# Shaping an antibody against a DUF1330 protein

The target is a DUF1330 domain-containing protein from Gammaproteobacteria, possibly one domain of a longer chain.

Target sequence: MKALMIIQASITDLEKFKAYSAKAPSVVQQFGGKYVCIRTESEQLEGDNDSRKIVISEWPSMDAARKFWHSHEYQEIKKLRKDAATINVYLVEKN

The site combines a helical face between Leu14 and Gln29, strand residues including Ile11, Lys53 and Val55, and loop residues Tyr35 and Ile38 to Glu41. The binder is an antibody Fv, with VH and VL each numbered sequentially.

Starting design: VH: QVQLQQSGPELVKPGASVKMSCKASGYTFPFYFMGWVKQRTGQGLEWIGEIFPLFDLVYYNEKFKDKATLTADKSSNTAYMQLSSLTSEDSAVYFCARLELDLEYAMLYWGQGTTVTVSS VL: DIELTQSPASLSASVGETVTITCRASGNIDGKLAWYQQKQGKSPQLLVYKASNLADGVPSRFSGSGSGTQYSLKINSLQPEDFGSYYCQHADVTSDLTFGGGTKLEIK

Predicted structure:
Amino acid sequence: MKALMIIQASITDLEKFKAYSAKAPSVVQQFGGKYVCIRTESEQLEGDNDSRKIVISEWPSMDAARKFWHSHEYQEIKKLRKDAATINVYLVEKN
Amino acid sequence: QVQLQQSGPELVKPGASVKMSCKASGYTFPFYFMGWVKQRTGQGLEWIGEIFPLFDLVYYNEKFKDKATLTADKSSNTAYMQLSSLTSEDSAVYFCARLELDLEYAMLYWGQGTTVTVSS
Amino acid sequence: DIELTQSPASLSASVGETVTITCRASGNIDGKLAWYQQKQGKSPQLLVYKASNLADGVPSRFSGSGSGTQYSLKINSLQPEDFGSYYCQHADVTSDLTFGGGTKLEIK
Repeated sequence: MKALMIIQASITDLEKFKAYSAKAPSVVQQFGGKYVCIRTESEQLEGDNDSRKIVISEWPSMDAARKFWHSHEYQEIKKLRKDAATINVYLVEKN
Repeated sequence: QVQLQQSGPELVKPGASVKMSCKASGYTFPFYFMGWVKQRTGQGLEWIGEIFPLFDLVYYNEKFKDKATLTADKSSNTAYMQLSSLTSEDSAVYFCARLELDLEYAMLYWGQGTTVTVSS
Repeated sequence: DIELTQSPASLSASVGETVTITCRASGNIDGKLAWYQQKQGKSPQLLVYKASNLADGVPSRFSGSGSGTQYSLKINSLQPEDFGSYYCQHADVTSDLTFGGGTKLEIK
């Protein structure tokens, strides 16, 4: 069963975020992830105003996505975005 | 192999705008910064700015923030630069180049350059 | 903000000679320096990254060295194809990308 990782982000420090953005895609690929929705411009159809950017990646399994998330490789680059963005991350099993 | 193919030369009038392209192939376009560099005839290299297409993040040299606009089309693997309010100072060759993060932002792959000539 | 000062601005040399081009940074850049060669009418080509690492396919007669604020590109036994312009470059996550002013290497 494949999995989806759904990221909602608001970047609060563009310069700090540059270092994270530069390194994140290669680590995602290293652990078998694939970006499947990379639209930074989304259309809000209903609800309170929410201008957060949406990024979706697909993973071979829930376990593969968890392995990526808890890996030493990812946890090191995650520090680069500390205090640079407000981020919600969800992991969902794809049917 | 990685290739960056830039659009052809432009002859434009002062006060106009021009938009040039840099089409990427041989790699996953959204995952790498694309930089833009200016070179006037017989002069050195000047960094304009860069774009990260995956997140649509743009970084400008302060000198160029009111002159250049960087965009990207992820569906066509193409980066664009628009120059506005052209003057003779904008006559130059403009290069795109991919930034290599693992090489401390060195640029291994360059486009062939787009020549812009601003004349009345 | 880092400024790079290249010297000399121009240099004449003969085939077979050894030349050195220098690049001085306005502050410590911790080896984050690249060197490029540009031939007339062509795009720049990467020679050296991280101060001393040769890019793939670059002849071993090129070498980079330095630390802190002082960096050099050395070309041993110049060949006809080595004439052109040379640029140093610095960038990191907190600094804008910047180039040195360039060094034109001409045949004597």

Antibody residues are marked VH or VL; all others belong to the target. Every structure and outcome here is computed, and would need testing at the bench.

## VH phenylalanine 31 to tryptophan

VH Phe31, in CDR-H1, rests against Pro25, Gln29 and Tyr35. What happens if it becomes tryptophan? Predicted affinity falls sharply from that of the starting design. No reliable pose emerges, perhaps because the double ring needs more room than this spot offers.

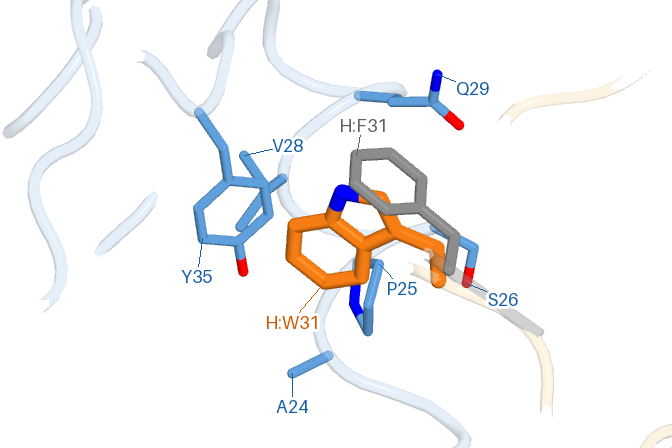
VH phenylalanine 31 to tryptophan, overlaid on the earlier pose near Pro25, Gln29 and Tyr35, with the old side chain gray, the new one orange and target residues blue. The close-ups each come from a single predicted structure, whose polar contacts are dashed; a bond that most other predictions lack is treated as absent in the text.

## VH phenylalanine 31 to leucine

How does leucine fare in place of the same ring? Predicted affinity rises, making this the best design so far. VH Leu31 touches only Tyr35, and CDR-H2 loses some contact with Leu14, Ser21 and Pro25. In the framework, however, VH Lys74 gains a salt bridge to Glu41, and VH Ser75 a backbone hydrogen bond to Arg39. The smaller side chain may let the antibody settle toward that loop.

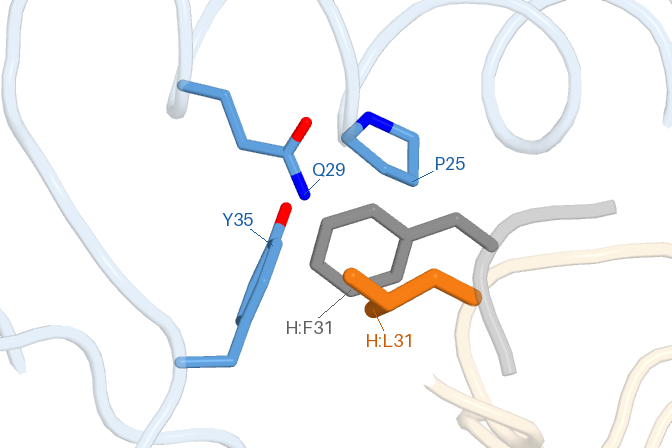
VH phenylalanine 31 to leucine, with Pro25, Gln29 and Tyr35.

## VH glutamate 50 to tyrosine

VH Glu50, in CDR-H2, forms a salt bridge with Lys18. What would tyrosine do here? The substitution is expected to hurt. VH Tyr50 lies against Lys18 and hydrogen-bonds to it, and the VL Val93 backbone also bonds to that lysine while the valine leaves Ala19. These neutral partners probably cannot replace an opposite charge.

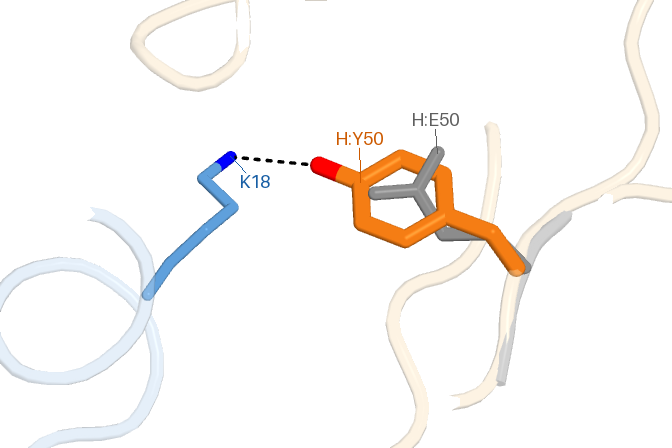
VH glutamate 50 to tyrosine, with Lys18.

## VH tyrosine 59 to histidine

VH Tyr59, in CDR-H2, hydrogen-bonds to the Leu14 backbone and lies across Leu14, Glu15 and Lys18. How does histidine compare? Predicted affinity holds about level, and the tyrosine stays. VH His59 exchanges those contacts for a hydrogen bond to Lys18, while VH Glu50 and VH Tyr105 close on that lysine and VH Asp56 on Lys53. Gains and losses may cancel.

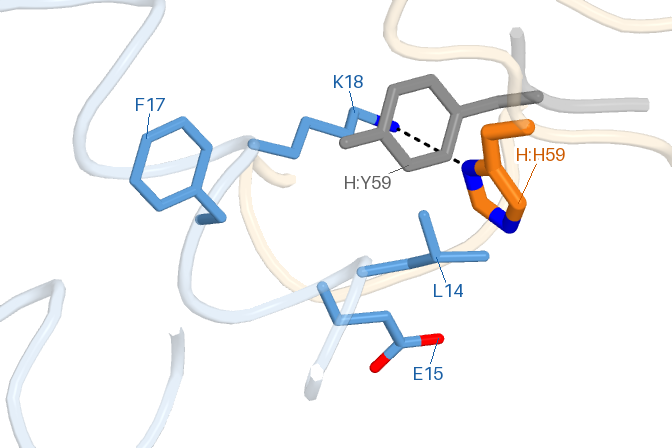
VH tyrosine 59 to histidine, with Leu14, Glu15 and Lys18.

## VH glutamate 50 to arginine

Suppose VH Glu50, the salt-bridge partner of Lys18, becomes arginine. What follows? By the model, the antibody is far less likely to bind, and it finds no dependable pose. Two positive charges would face each other, which plausibly explains a heavier penalty than with neutral tyrosine.

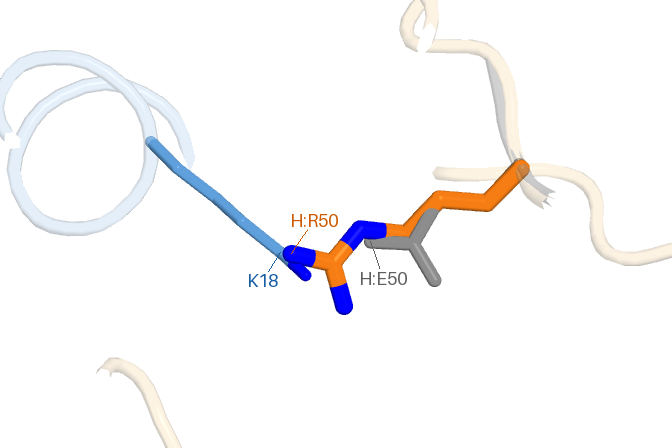
VH glutamate 50 to arginine, overlaid on the earlier pose beside Lys18.

## VH phenylalanine 33 to aspartate

VH Phe33, in CDR-H1, covers Lys18, Ser21 and Ala22 on the helix. What does aspartate make of this position? Predicted affinity drops steeply, and the model cannot place the antibody with confidence. Despite the nearby lysine, a short charged group probably gives up too much packing and is costly to shield from water.

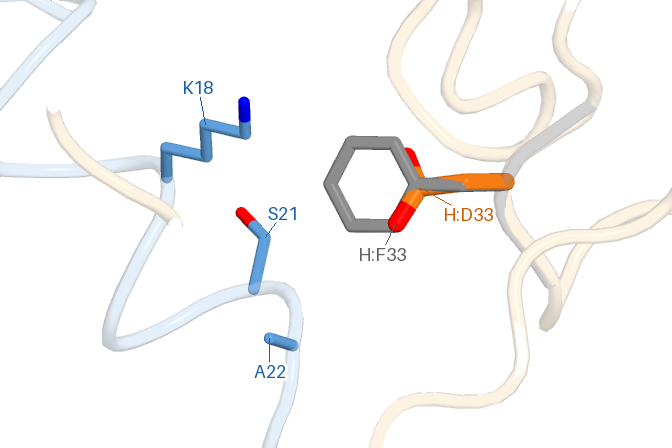
VH phenylalanine 33 to aspartate, overlaid on the earlier pose with Lys18, Ser21 and Ala22.

## VH aspartate 56 to lysine

VH Asp56, in CDR-H2, only grazes Lys53. What comes of replacing it with lysine? This is expected to hurt badly, and no convincing complex forms. Charges act at a distance, so repulsion from Lys53 could matter even where direct contact is slight.

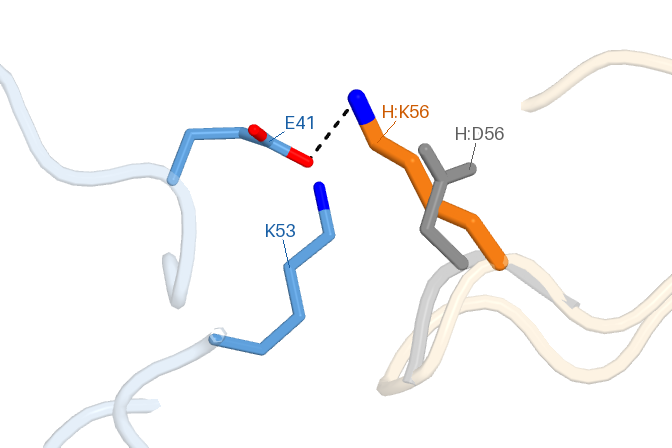
VH aspartate 56 to lysine, with Glu41 and Lys53.

## VH proline 30 to serine

VH Pro30, in CDR-H1, sits against Ile38. How will serine behave there? Predicted affinity falls. VH Ser30 hydrogen-bonds to the Ile38 backbone and VH Lys74 adds packing on Glu41, but proline's nonpolar contact is gone. That contact, or the stiffness proline lends a loop, may be worth more than the new bond.

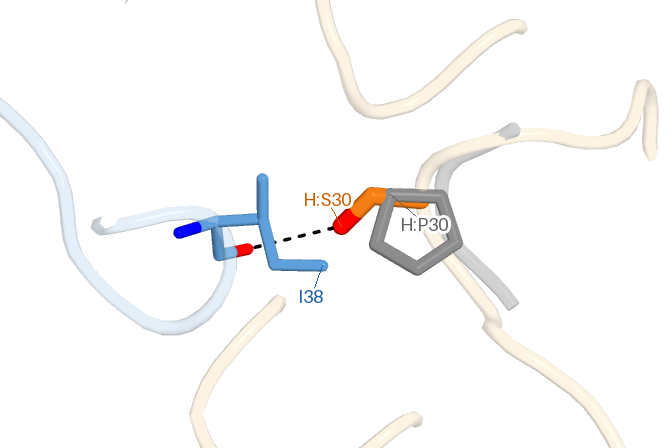
VH proline 30 to serine, with Ile38.

## VH leucine 57 to phenylalanine

VH Leu57, in CDR-H2, nestles against Ile11 and Phe17. What if phenylalanine takes its place? Binding becomes much less likely in the model, which yields no trustworthy pose. Both residues are hydrophobic, so the likely trouble is the shape and bulk of a rigid ring.

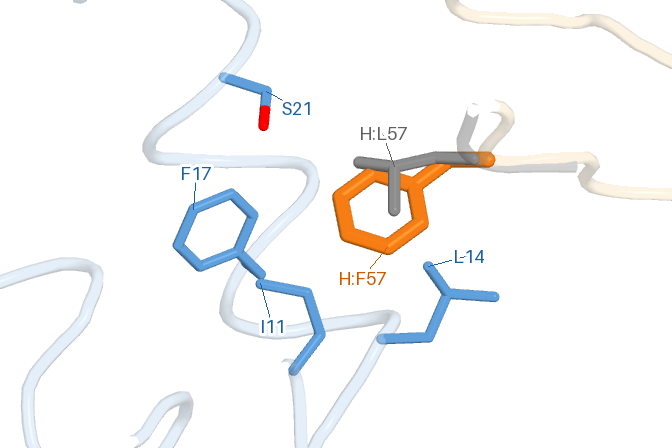
VH leucine 57 to phenylalanine, with Ile11, Leu14 and Phe17.

## VH phenylalanine 55 to tyrosine

Nearby in CDR-H2, VH Phe55 meets Ile11, Phe17 and Val55. What does a hydroxyl on this ring do? It is expected to help, and VH Tyr55 joins VH Leu31 in the best design so far. The ring still contacts Phe17 and Val55, though not Ile11 in this model. No new hydrogen bond appears, so the contacts leave the gain unexplained.

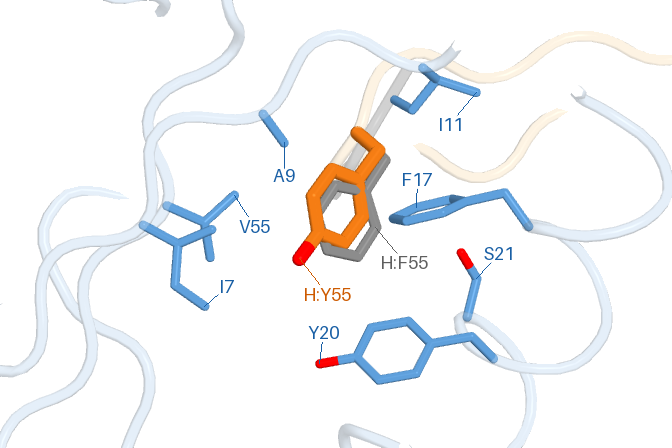
VH phenylalanine 55 to tyrosine, with Ile11, Phe17 and Val55.

## VH tyrosine 55 to glycine

VH Tyr55 now leans on Phe17 and Val55. How does the design respond to glycine, which has no side chain? Predicted affinity plunges, with no well-defined pose. Removing the ring probably leaves a hydrophobic patch unfilled and may also loosen the loop.

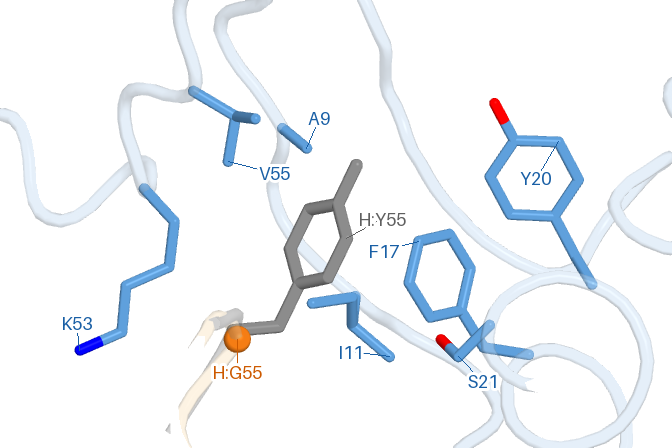
VH tyrosine 55 to glycine, overlaid on the earlier pose with Ile11, Phe17 and Val55.

## VH tyrosine 105 to phenylalanine

In CDR-H3, VH Tyr105 touches Ala22. What is the effect of removing its hydroxyl to leave phenylalanine? The model rates binding as more likely, and the substitution is carried forward. VH Phe105 makes the same contact, so the contacts offer no explanation. Possibly the hydroxyl was partly buried without a good partner.

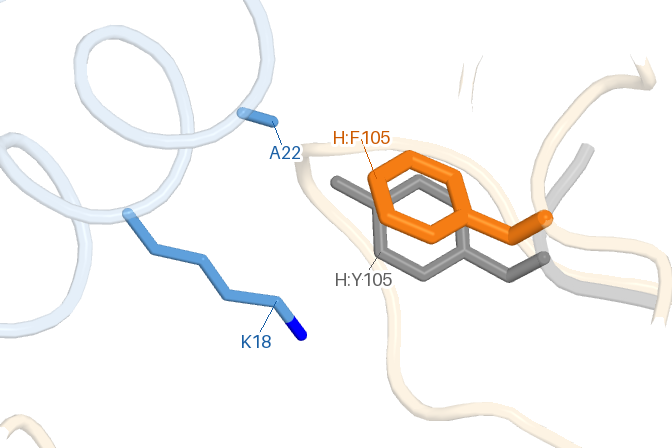
VH tyrosine 105 to phenylalanine, with Lys18 and Ala22.

## VH leucine 101 to threonine

VH Leu101, also in CDR-H3, lies on Ala22 and Lys23. Where does threonine take the design? Predicted affinity rises, and this becomes the best design so far. VH Thr101 leaves Lys23, stays on Ala22 and hydrogen-bonds to that alanine's backbone, while VH Phe105 gains contact with Lys18. A compact residue that both packs and bonds seems to suit this part of the helix.

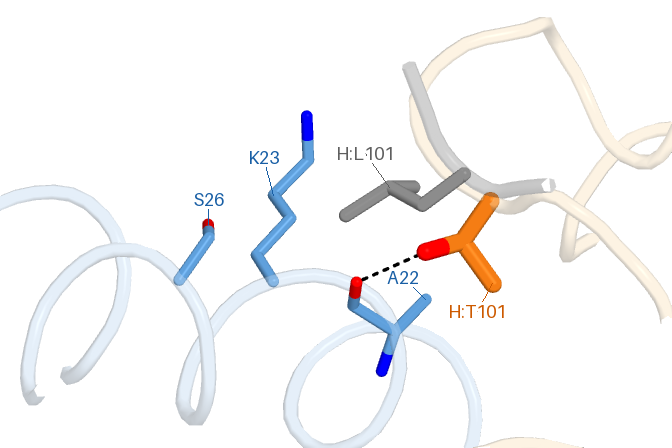
VH leucine 101 to threonine, with Ala22 and Lys23.

## VH leucine 57 to arginine

VH Leu57 still contacts Ile11 and Phe17. What does long, flexible arginine do in its place? A large fall in affinity is predicted. VH Arg57 keeps Ile11 but loses Phe17, and VH Tyr59 slips off Glu15. Charge probably suits this nonpolar patch poorly, and together with the phenylalanine trial, the result suggests that leucine's size matters too.

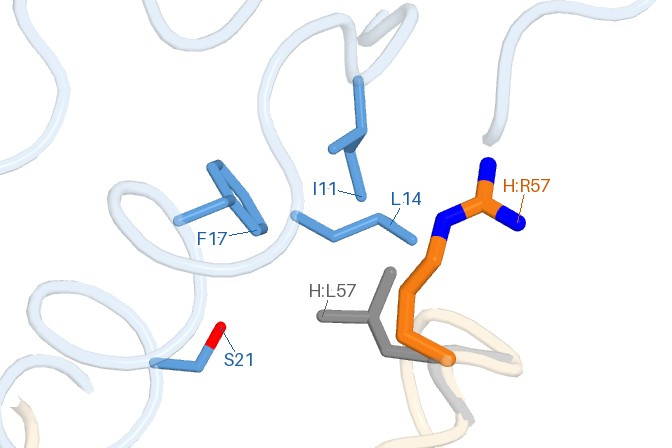
VH leucine 57 to arginine, with Ile11, Leu14 and Phe17.

## VH tyrosine 59 to phenylalanine

VH Tyr59 spans Leu14, Glu15 and Lys18 and bonds to the Leu14 backbone. What changes with phenylalanine? Predicted affinity is essentially unchanged, so tyrosine is retained. VH Phe59 keeps the packing without the hydrogen bond. Since histidine also lacks that bond and fares similarly, it appears to contribute little.

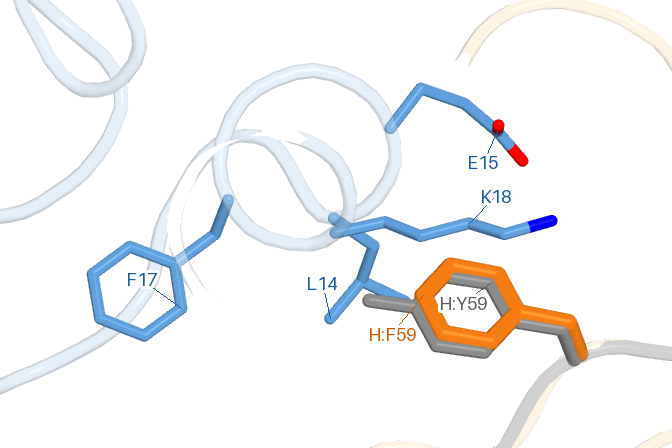
VH tyrosine 59 to phenylalanine, with Leu14, Glu15 and Lys18.

## VH phenylalanine 33 to asparagine

VH Phe33 remains over Lys18, Ser21 and Ala22. How does asparagine, polar but uncharged, perform? It is expected to hurt, and VH Phe33 stays. VH Asn33 makes no lasting contact with the target. VH Leu57 picks up Leu14, but VH Leu54 loses Ile38 and VH Tyr59 loses Glu15. As with aspartate, the missing ring is the likely cause.

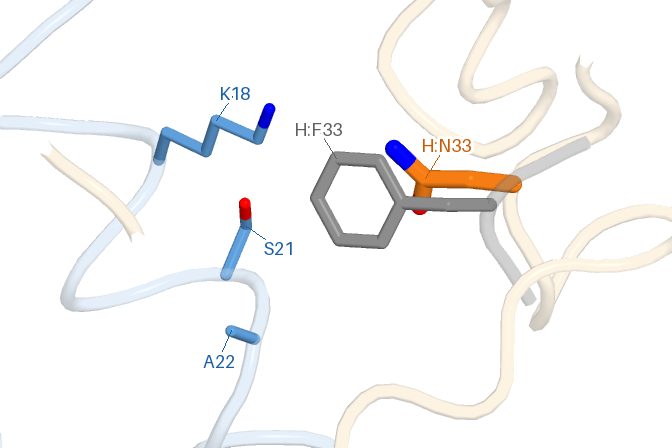
VH phenylalanine 33 to asparagine, with Lys18, Ser21 and Ala22.

## The resulting design

The best design overall carries four VH substitutions: phenylalanine 31 to leucine, phenylalanine 55 to tyrosine, leucine 101 to threonine and tyrosine 105 to phenylalanine. Its predicted affinity is far above that of the start, and its interface is modelled with confidence.

Final design: VH: QVQLQQSGPELVKPGASVKMSCKASGYTFPLYFMGWVKQRTGQGLEWIGEIFPLYDLVYYNEKFKDKATLTADKSSNTAYMQLSSLTSEDSAVYFCARLETDLEFAMLYWGQGTTVTVSS VL: DIELTQSPASLSASVGETVTITCRASGNIDGKLAWYQQKQGKSPQLLVYKASNLADGVPSRFSGSGSGTQYSLKINSLQPEDFGSYYCQHADVTSDLTFGGGTKLEIK

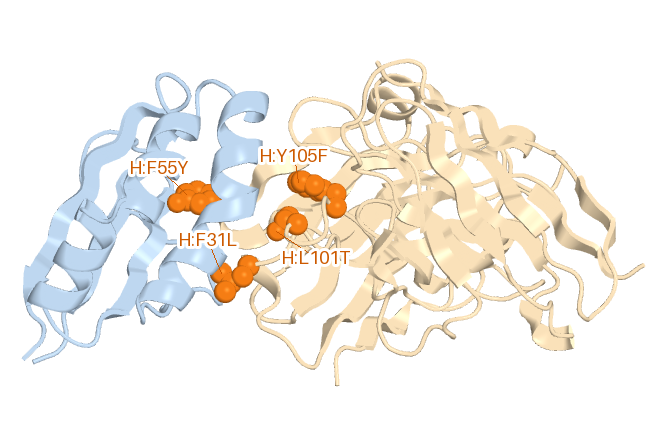
The whole final complex, with the target pale blue, the binder pale orange and side chains that differ from the start as orange spheres.

## What the target wants from a binder

The predictions favor an interface carried by VH, with VL Val93 adding a touch on Ala19. The patch of Ile11, Phe17 and Val55 prefers an aromatic ring at VH 55, tyrosine being the best tried, beside leucine at VH 57. Lys18 and Lys53 favor acidic partners, and VH Glu50 and VH Asp56 form salt bridges with them in the final model.

Along the helix, the predictions favor phenylalanine at VH 33 and VH 105, and threonine at VH 101 to reach the Ala22 backbone. VH 59 accepts tyrosine, phenylalanine or histidine about equally. Toward the loop, VH Pro30 and VH Leu31 suit Ile38 and Tyr35, while framework residues VH Lys74 and VH Ser75 engage Glu41 and Arg39.

The changes to avoid, by the model, are positive charge at VH 50, 56 or 57, extra bulk at VH 31 or 57, small polar residues at VH 30 or 33, and loss of the ring at VH 55.